The surface covered here belongs to an Imm50 family immunity protein from Rhodococcus: a stretch of strands near the end of its chain, with neighbouring loops and short helices. The binder is a nanobody that meets it through all three CDR loops and part of the framework. Every structure and outcome is a computational prediction, with no experimental measurement behind it.

Target: MSWMDVLLDNRALRAVFGEVDPSLDDVDIHEVRLERDGGSLFLRLDLAEFPAVPPKKWVAQEANTVQIELELSSIHSLSIEGWGTERGARLGIQRNSNGLIELTCLNVPTITATGEWLSLRMMRAHKSLAR

Starting nanobody: QVQLQESGGGLVQAGGSLRLSCAASGHTGSILAMGWFRQAPGKEREFVGAISWSGGSTSYADSVKDRFTISRDNAKNTVYLEMNNLKPEDTAVYYCAALIVESMDDGVFKSSMYWGQGTQVTVSS

A model of the two together, with the target as the first chain:
């Protein structure tokens, strides 16, 4: 039932977060990108949570924030409204009754999208001054 | 160097069948998924179908559902596209695509999409 179980491959996130599923209730979305070639939606975002036992490289960097990029592929439907500079989005990801992946953002931006596949494209850590 | 080697394209009459294959080599990271896209002259490249590598789940564009079948052979790093009941509208260059892990080390992850050179499929009426 975890959003991480919807991913094609969640091993990178599991290696960092273990059995804890990072919350999507308060993420900072930095980029929404649409690629017509293949019909993909990309979200680059900062997670609200940082792992309790971080990789040693992240400790050495004094990182406090995990950034990921997600790709929802083969979009069947898409609506985006309200793009702005607000932070703290509530992102929802689940399979619907038709077997499609439903991605919603209930804040700014407001996003509703359905697609066939969800993949992790990037994960790294950095030091955010807002934290 | 990651390489995707496509084969099986050609000319076929409407109603006929064709089987494409694409083998991946030269990769160091895990394959996450492989699939097929196509591009007809003057049109955008469009998704045809894909298969997840570990689970084997498939997805298809509506225009080819029930006529095309994607399968894989994990041991050969090869994806297949069986195309049946071909229509002139299926004429296109068919591209193999693969999503492959580039790095997965010490909290850093990146995956990339790789593309084959394409193989021409022509369906005559």
């Amino acid at each position: 039932m975890s959003w991480m179980d919807v991913l094609l491959d969640n091993r990178a996130l599991r290696a960092v977060f273990g059995e804890v599923d990072p919350s999507l209730d308060d993420v900072d979305i930095h980029e929404v990108r649409l690629e017509r070639d293949g019909g993909s939606l990309f979200l680059r975002l900062d997670l609200a949570e940082f792992p309790a036992v971080p990789p040693k490289k992240w400790v050495a960097q004094e990182a406090n924030t995990v950034q990921i990029e997600l790709e929802l592929s083969s979009i069947h439907s898409l609506s985006i409204e309200g793009w702005g500079t607000e932070r703290g989005a509530r992102l929802g990801i689940q399979r619907n009754s038709n077997g499609l992946i439903e991605l919603t953002c209930l804040n700014v931006p407001t996003i509703t999208a359905t697609g066939e596949w969800l993949s992790l494209r990037m994960m790294r850590a950095h030091k955010s001054l807002a934290r | 160097q990651v390489q995707l080697q496509e084969s099986g394209g050609g000319l076929v009459q409407a109603g006929g069948s064709l089987r494409l294959s694409c083998a991946a080599s030269g990769h160091t990271g895990s394959i996450l998924a492989m699939g097929w896209f196509r591009q007809a002259p003057g049109k955008e490249r469009e998704f045809v179908g894909a298969i997840s590598w570990s689970g084997g789940s498939t997805s298809y564009a509506d225009s080819v559902k029930d006529r095309f079948t994607i399968s894989r052979d994990n041991a050969k790093n090869t994806v297949y596209l069986e195309m049946n009941n071909l229509k002139p509208e299926d004429t296109a260059v068919y591209y193999c695509a693969a999503l492959i892990v580039e790095s997965m080390d010490d909290g850093v992850f990146k995956s990339s999409m790789y593309w084959g050179q394409g193989t021409q499929v022509t369906v005559s009426s």

Numbering runs sequentially along each chain, not by an antibody scheme. Mutations are always in the binder.

Q: D106, in CDR3, rests against the target's K57. What does D106P do?

A: It is predicted to be deleterious. Proline only grazes K57, and the binder's M104 leaves target A12, although G107 gains a backbone hydrogen bond to target W58. Losing an acid beside a lysine may be the cost.

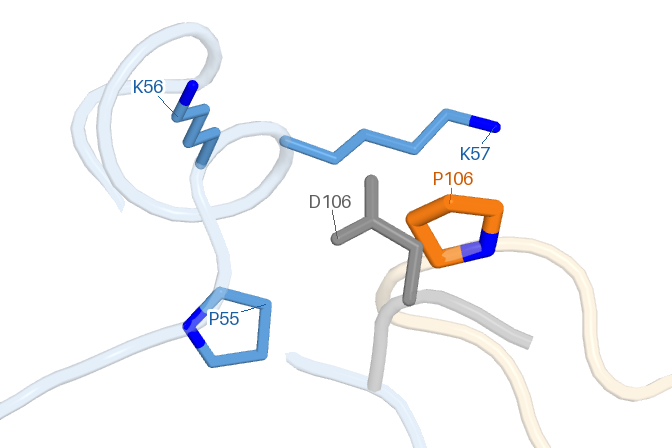
D106P beside target P55, K56 and K57, with the old side chain gray, the new one orange and target residues blue. In every panel, a dashed line is a polar contact in that particular model; the text goes by what most predictions agree on, which may be fewer bonds.

Q: G107 lightly brushes target V16, P55, W58, M123 and R124. What if G107M is paired with D106Y, at the K57 contact?

A: The variant comes out far behind in the prediction, with no reliable placement on the target. Two bulky side chains may crowd this turn, but their effects cannot be separated.

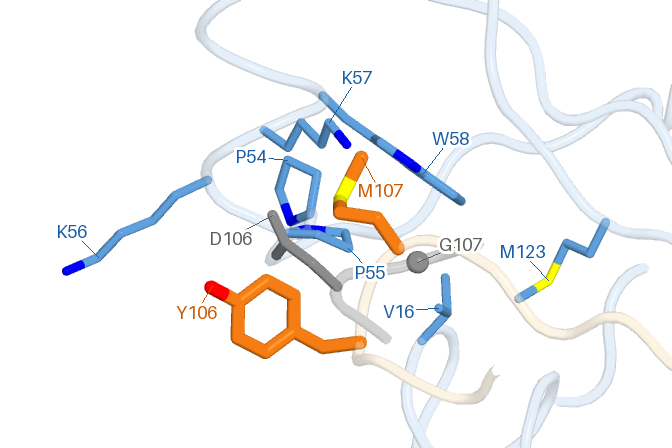
G107M and D106Y laid onto the earlier pose, near target V16, P55, K57 and W58.

Q: S111, in CDR3, hydrogen-bonds to target R121 and the backbone of L120. How does S111D fare with G107L, at the glycine near target W58?

A: Predicted binding diminishes sharply, and the docking becomes uncertain. Aspartate may disrupt serine's hydrogen bonds, leucine may not fit, or both.

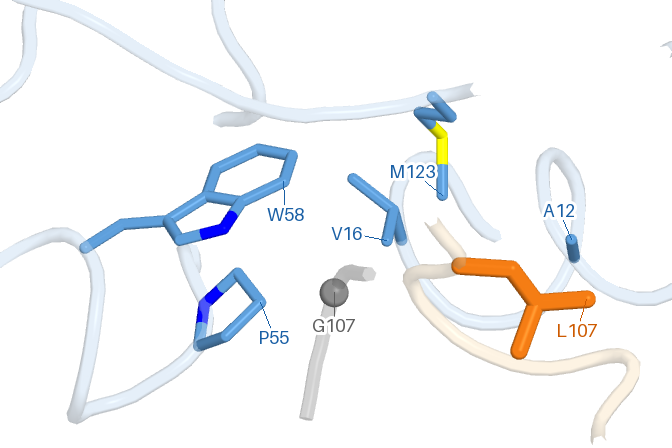
G107L laid onto the earlier pose, near target V16, P55, W58 and M123.

Q: In CDR1, L32 touches target D9 and A33 touches target L8. What about L32K with A33M?

A: The pair is predicted to be strongly deleterious. No dependable pose emerges, so a lysine near D9, attractive on paper, cannot be judged apart from the bulkier methionine.

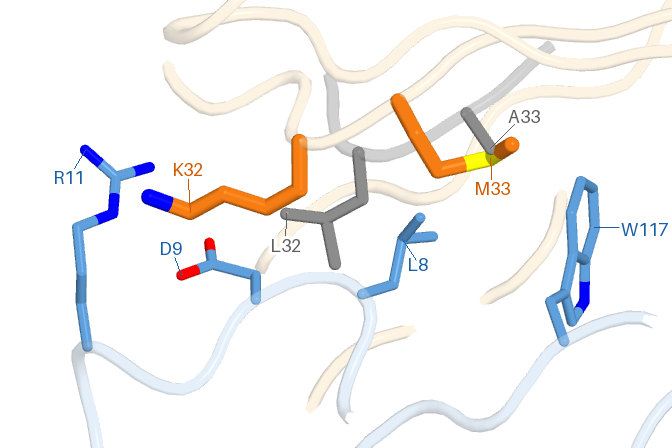
L32K and A33M with target L8, D9, R11 and W117.

Q: L99, in CDR3, lies against target R121. What follows from L99M plus G107D, at the glycine bordering target V16 and W58?

A: This variant falls far behind in the prediction. Methionine keeps the R121 contact, but aspartate only skims target R124, and M104 loses target A12. Suspicion falls on replacing the glycine, though that mutation is not isolated.

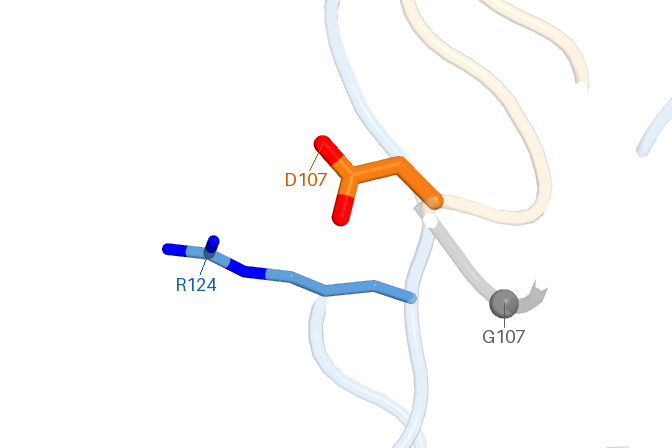
G107D near target R124, with the old binder laid onto the new pose.

Q: F109, in CDR3, nestles among target A12 and L120 through M123, while S52, in CDR2, grazes target L8. What do F109W and S52M do together?

A: They are predicted to diminish binding. Tryptophan keeps phenylalanine's contacts, methionine reaches L8, and G107 bonds to target W58. However, M104 and D106 lose their hold on target A12 and K57, perhaps because a larger ring displaces the loop.

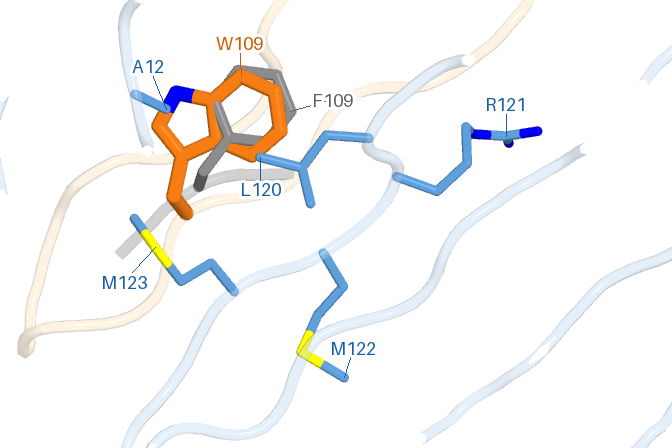
F109W among target A12 and L120 through M123.

Q: F109 also makes a backbone hydrogen bond with target M123. What happens with F109V alone?

A: The prediction is strongly deleterious, and no trustworthy pose remains. Valine is hydrophobic too, but probably too short to fill the ring's space.

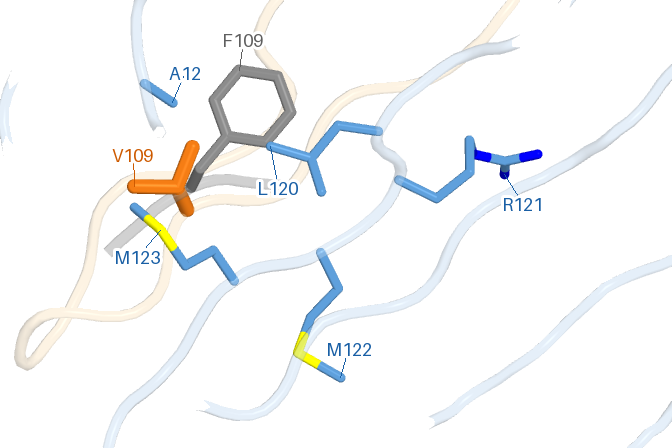
F109V with target A12 and L120 through M123.

Q: V108, in CDR3, makes only glancing contact with target M123. How does V108Y fare?

A: It comes out ahead in the prediction and becomes the running best. Tyrosine lies against target R124, where its ring plausibly offers a broad face to the arginine that valine cannot reach.

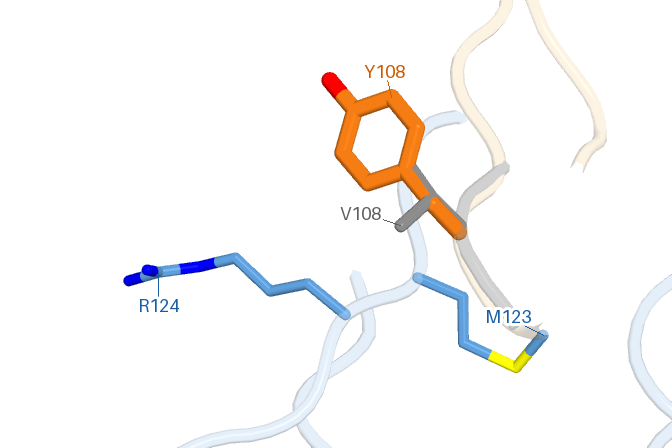
V108Y beside target M123 and R124.

Q: M104, in CDR3, leans on target A12. What does M104L do on top of V108Y?

A: It is predicted to be neutral and is not kept. Leucine finds no lasting target contact, while D106 gains a hydrogen bond to the backbone of target K56. The A12 contact may be dispensable, or offset by that bond.

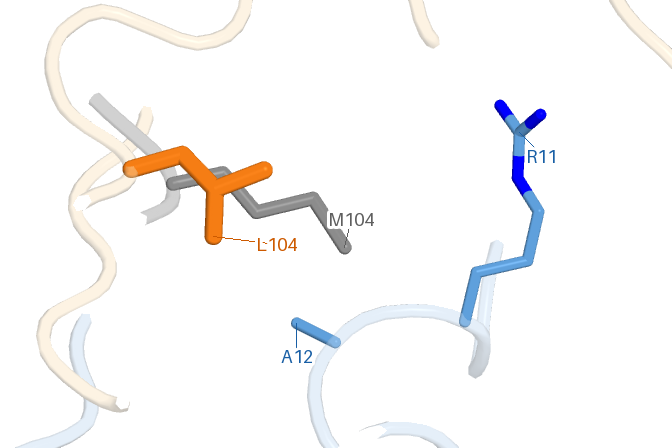
M104L near target R11 and A12.

Q: In the running best, D106 touches target P55 and K57 and hydrogen-bonds to K57's backbone. What about D106S?

A: Binding is predicted to diminish. Serine merely brushes both residues, and G107's new backbone bond to target W58 evidently does not compensate. Aspartate's reach and charge probably both help.

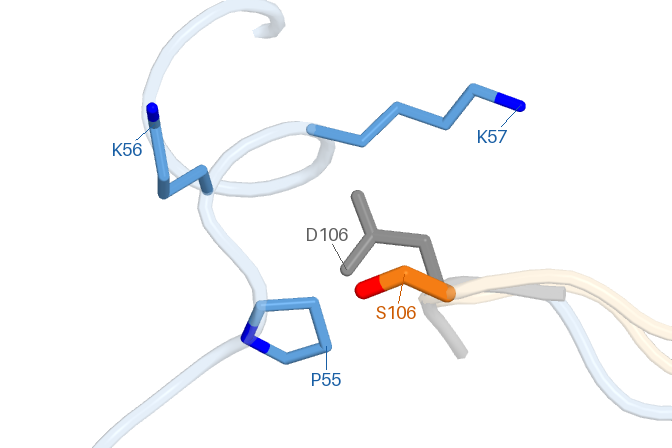
D106S beside target P55, K56 and K57.

Q: What if D106G, at that same K57 contact, accompanies L32Y, where leucine meets target D9?

A: The variant comes out behind in the prediction. Tyrosine still touches D9, while glycine trades aspartate's contacts for a backbone bond to target W58. This fits the other losses at 106, though L32Y may contribute.

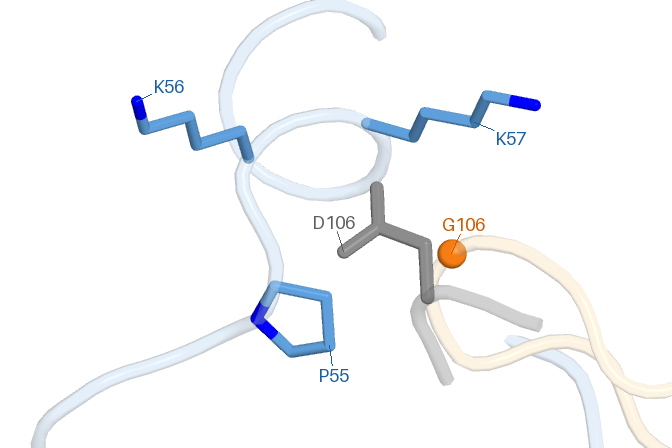
D106G beside target P55, K56 and K57.

Q: S52 skims target L8 and W117, and F109 sits between target A12 and the strand carrying M123. How do S52W and F109Q fare?

A: A large loss of binding is predicted, with no convincing pose. Polar glutamine probably suits this largely hydrophobic site poorly, although the tryptophan could also interfere.

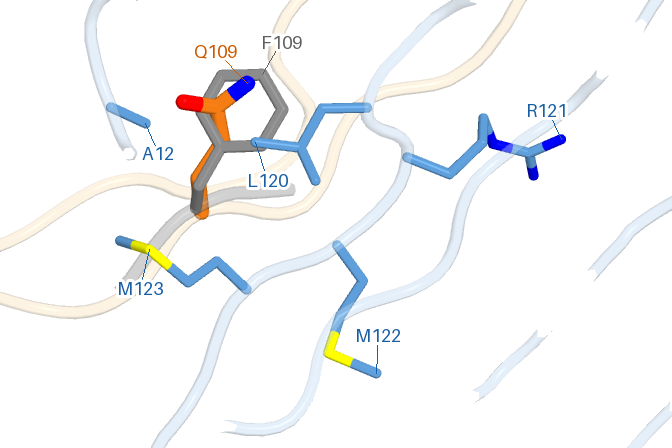
F109Q with target A12 and L120 through M123.

Q: What does G107R do alone, where glycine lightly touches target V16, P55, W58, M123 and R124?

A: It is predicted to be strongly deleterious, despite new contacts. Arginine lies against target K57 and W58 and bonds to W58 through its backbone, D106 forms a salt bridge with K57, and Y108 reaches target M122. Meanwhile D105 loses its salt bridge to K57, D106 its bond to K57's backbone, and L99 its contact with target R121. A side chain here seems to rearrange the loop.

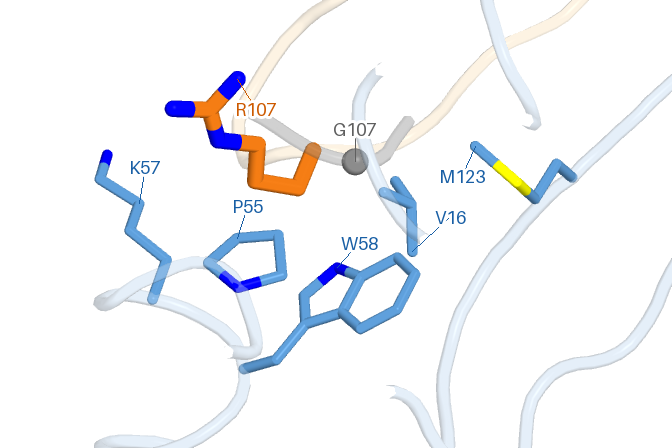
G107R among target V16, P55, K57, W58 and M123.

Q: D105, in CDR3, forms a salt bridge with target K57. What comes of D105E?

A: The prediction is essentially unchanged, so the running best stands. Glutamate makes no persistent contact, and D106 swaps its bond to K57's backbone for one from its own backbone to target W58. The salt bridge appears to add little.

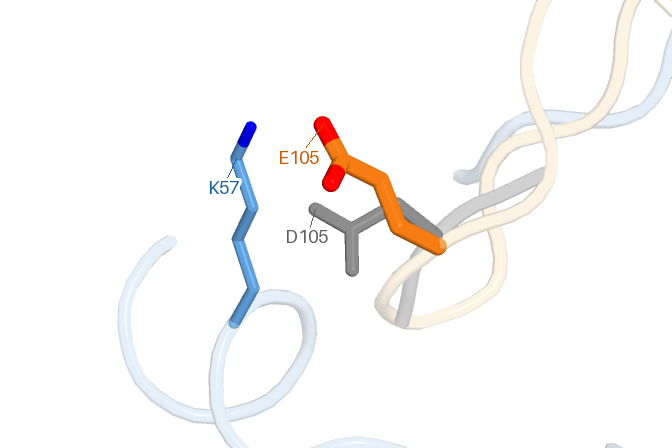
D105E near target K57.

Q: The binder's S57, in CDR2, grazes target W117, and M113, in CDR3, grazes target R121. What about S57R with M113R?

A: The pair is predicted to boost binding and is carried forward. R57 rests on W117, and R113 forms a salt bridge with target E71. These gains may outweigh the like charges nearby, target R95 for R57 and R121 for R113. Neither mutation can be credited alone.

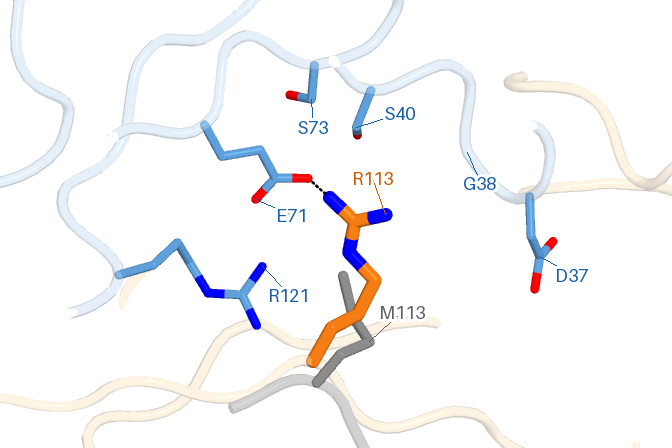
M113R near target D37, E71, S73 and R121.

Q: S59, in CDR2, both touches and hydrogen-bonds to target W117. What does S59F do?

A: It comes out behind in the prediction. Phenylalanine meets target L8 instead, as does S52, and F109 adds contact with target M122. The extra packing apparently cannot replace serine's hold on W117.

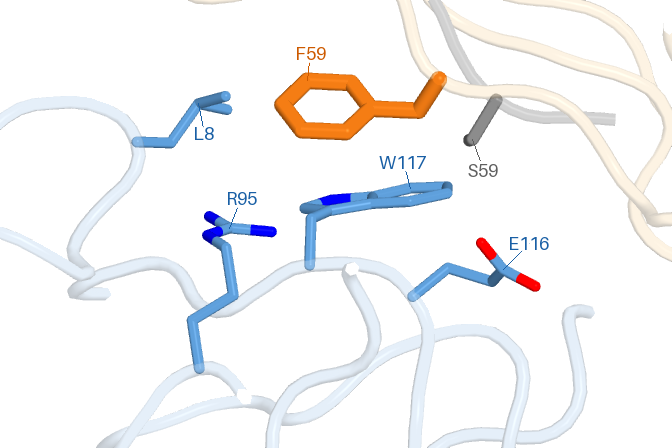
S59F with target L8, R95, E116 and W117.

The best design overall carries S57R, V108Y and M113R. It comes out far ahead of the start in the prediction, with a confidently modelled interface.

Final nanobody: QVQLQESGGGLVQAGGSLRLSCAASGHTGSILAMGWFRQAPGKEREFVGAISWSGGRTSYADSVKDRFTISRDNAKNTVYLEMNNLKPEDTAVYYCAALIVESMDDGYFKSSRYWGQGTQVTVSS

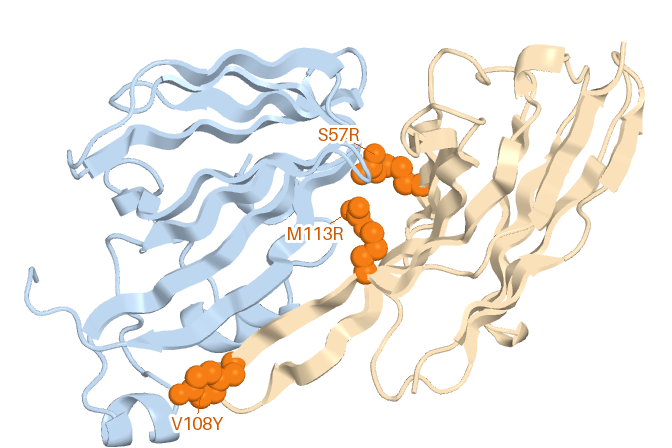
The final complex, with the target pale blue, the binder pale orange and side chains changed from the start as orange spheres.

The predictions favor a binder whose CDR3 pairs with the target's L120 to M123 strand through F109 and S111, with phenylalanine filling the space beside target A12. They favor tyrosine at 108 against target R124, glycine at 107, aspartate at 106 beside target K57, and a small hydrogen-bonding serine at 59 against target W117. Arginines at 57 and 113, reaching target W117 and E71, are favored as a pair. The framework's E44 and R45 add modelled salt bridges to target R36 and D37, though neither is varied. Positions 104 and 105 tolerate the conservative swaps tried.

The changes to avoid, by these predictions, are a side chain at 107, a small or polar residue at 109, loss of the aspartate at 106, and a bulky ring at 59. New contacts are a poor guide when they displace existing ones.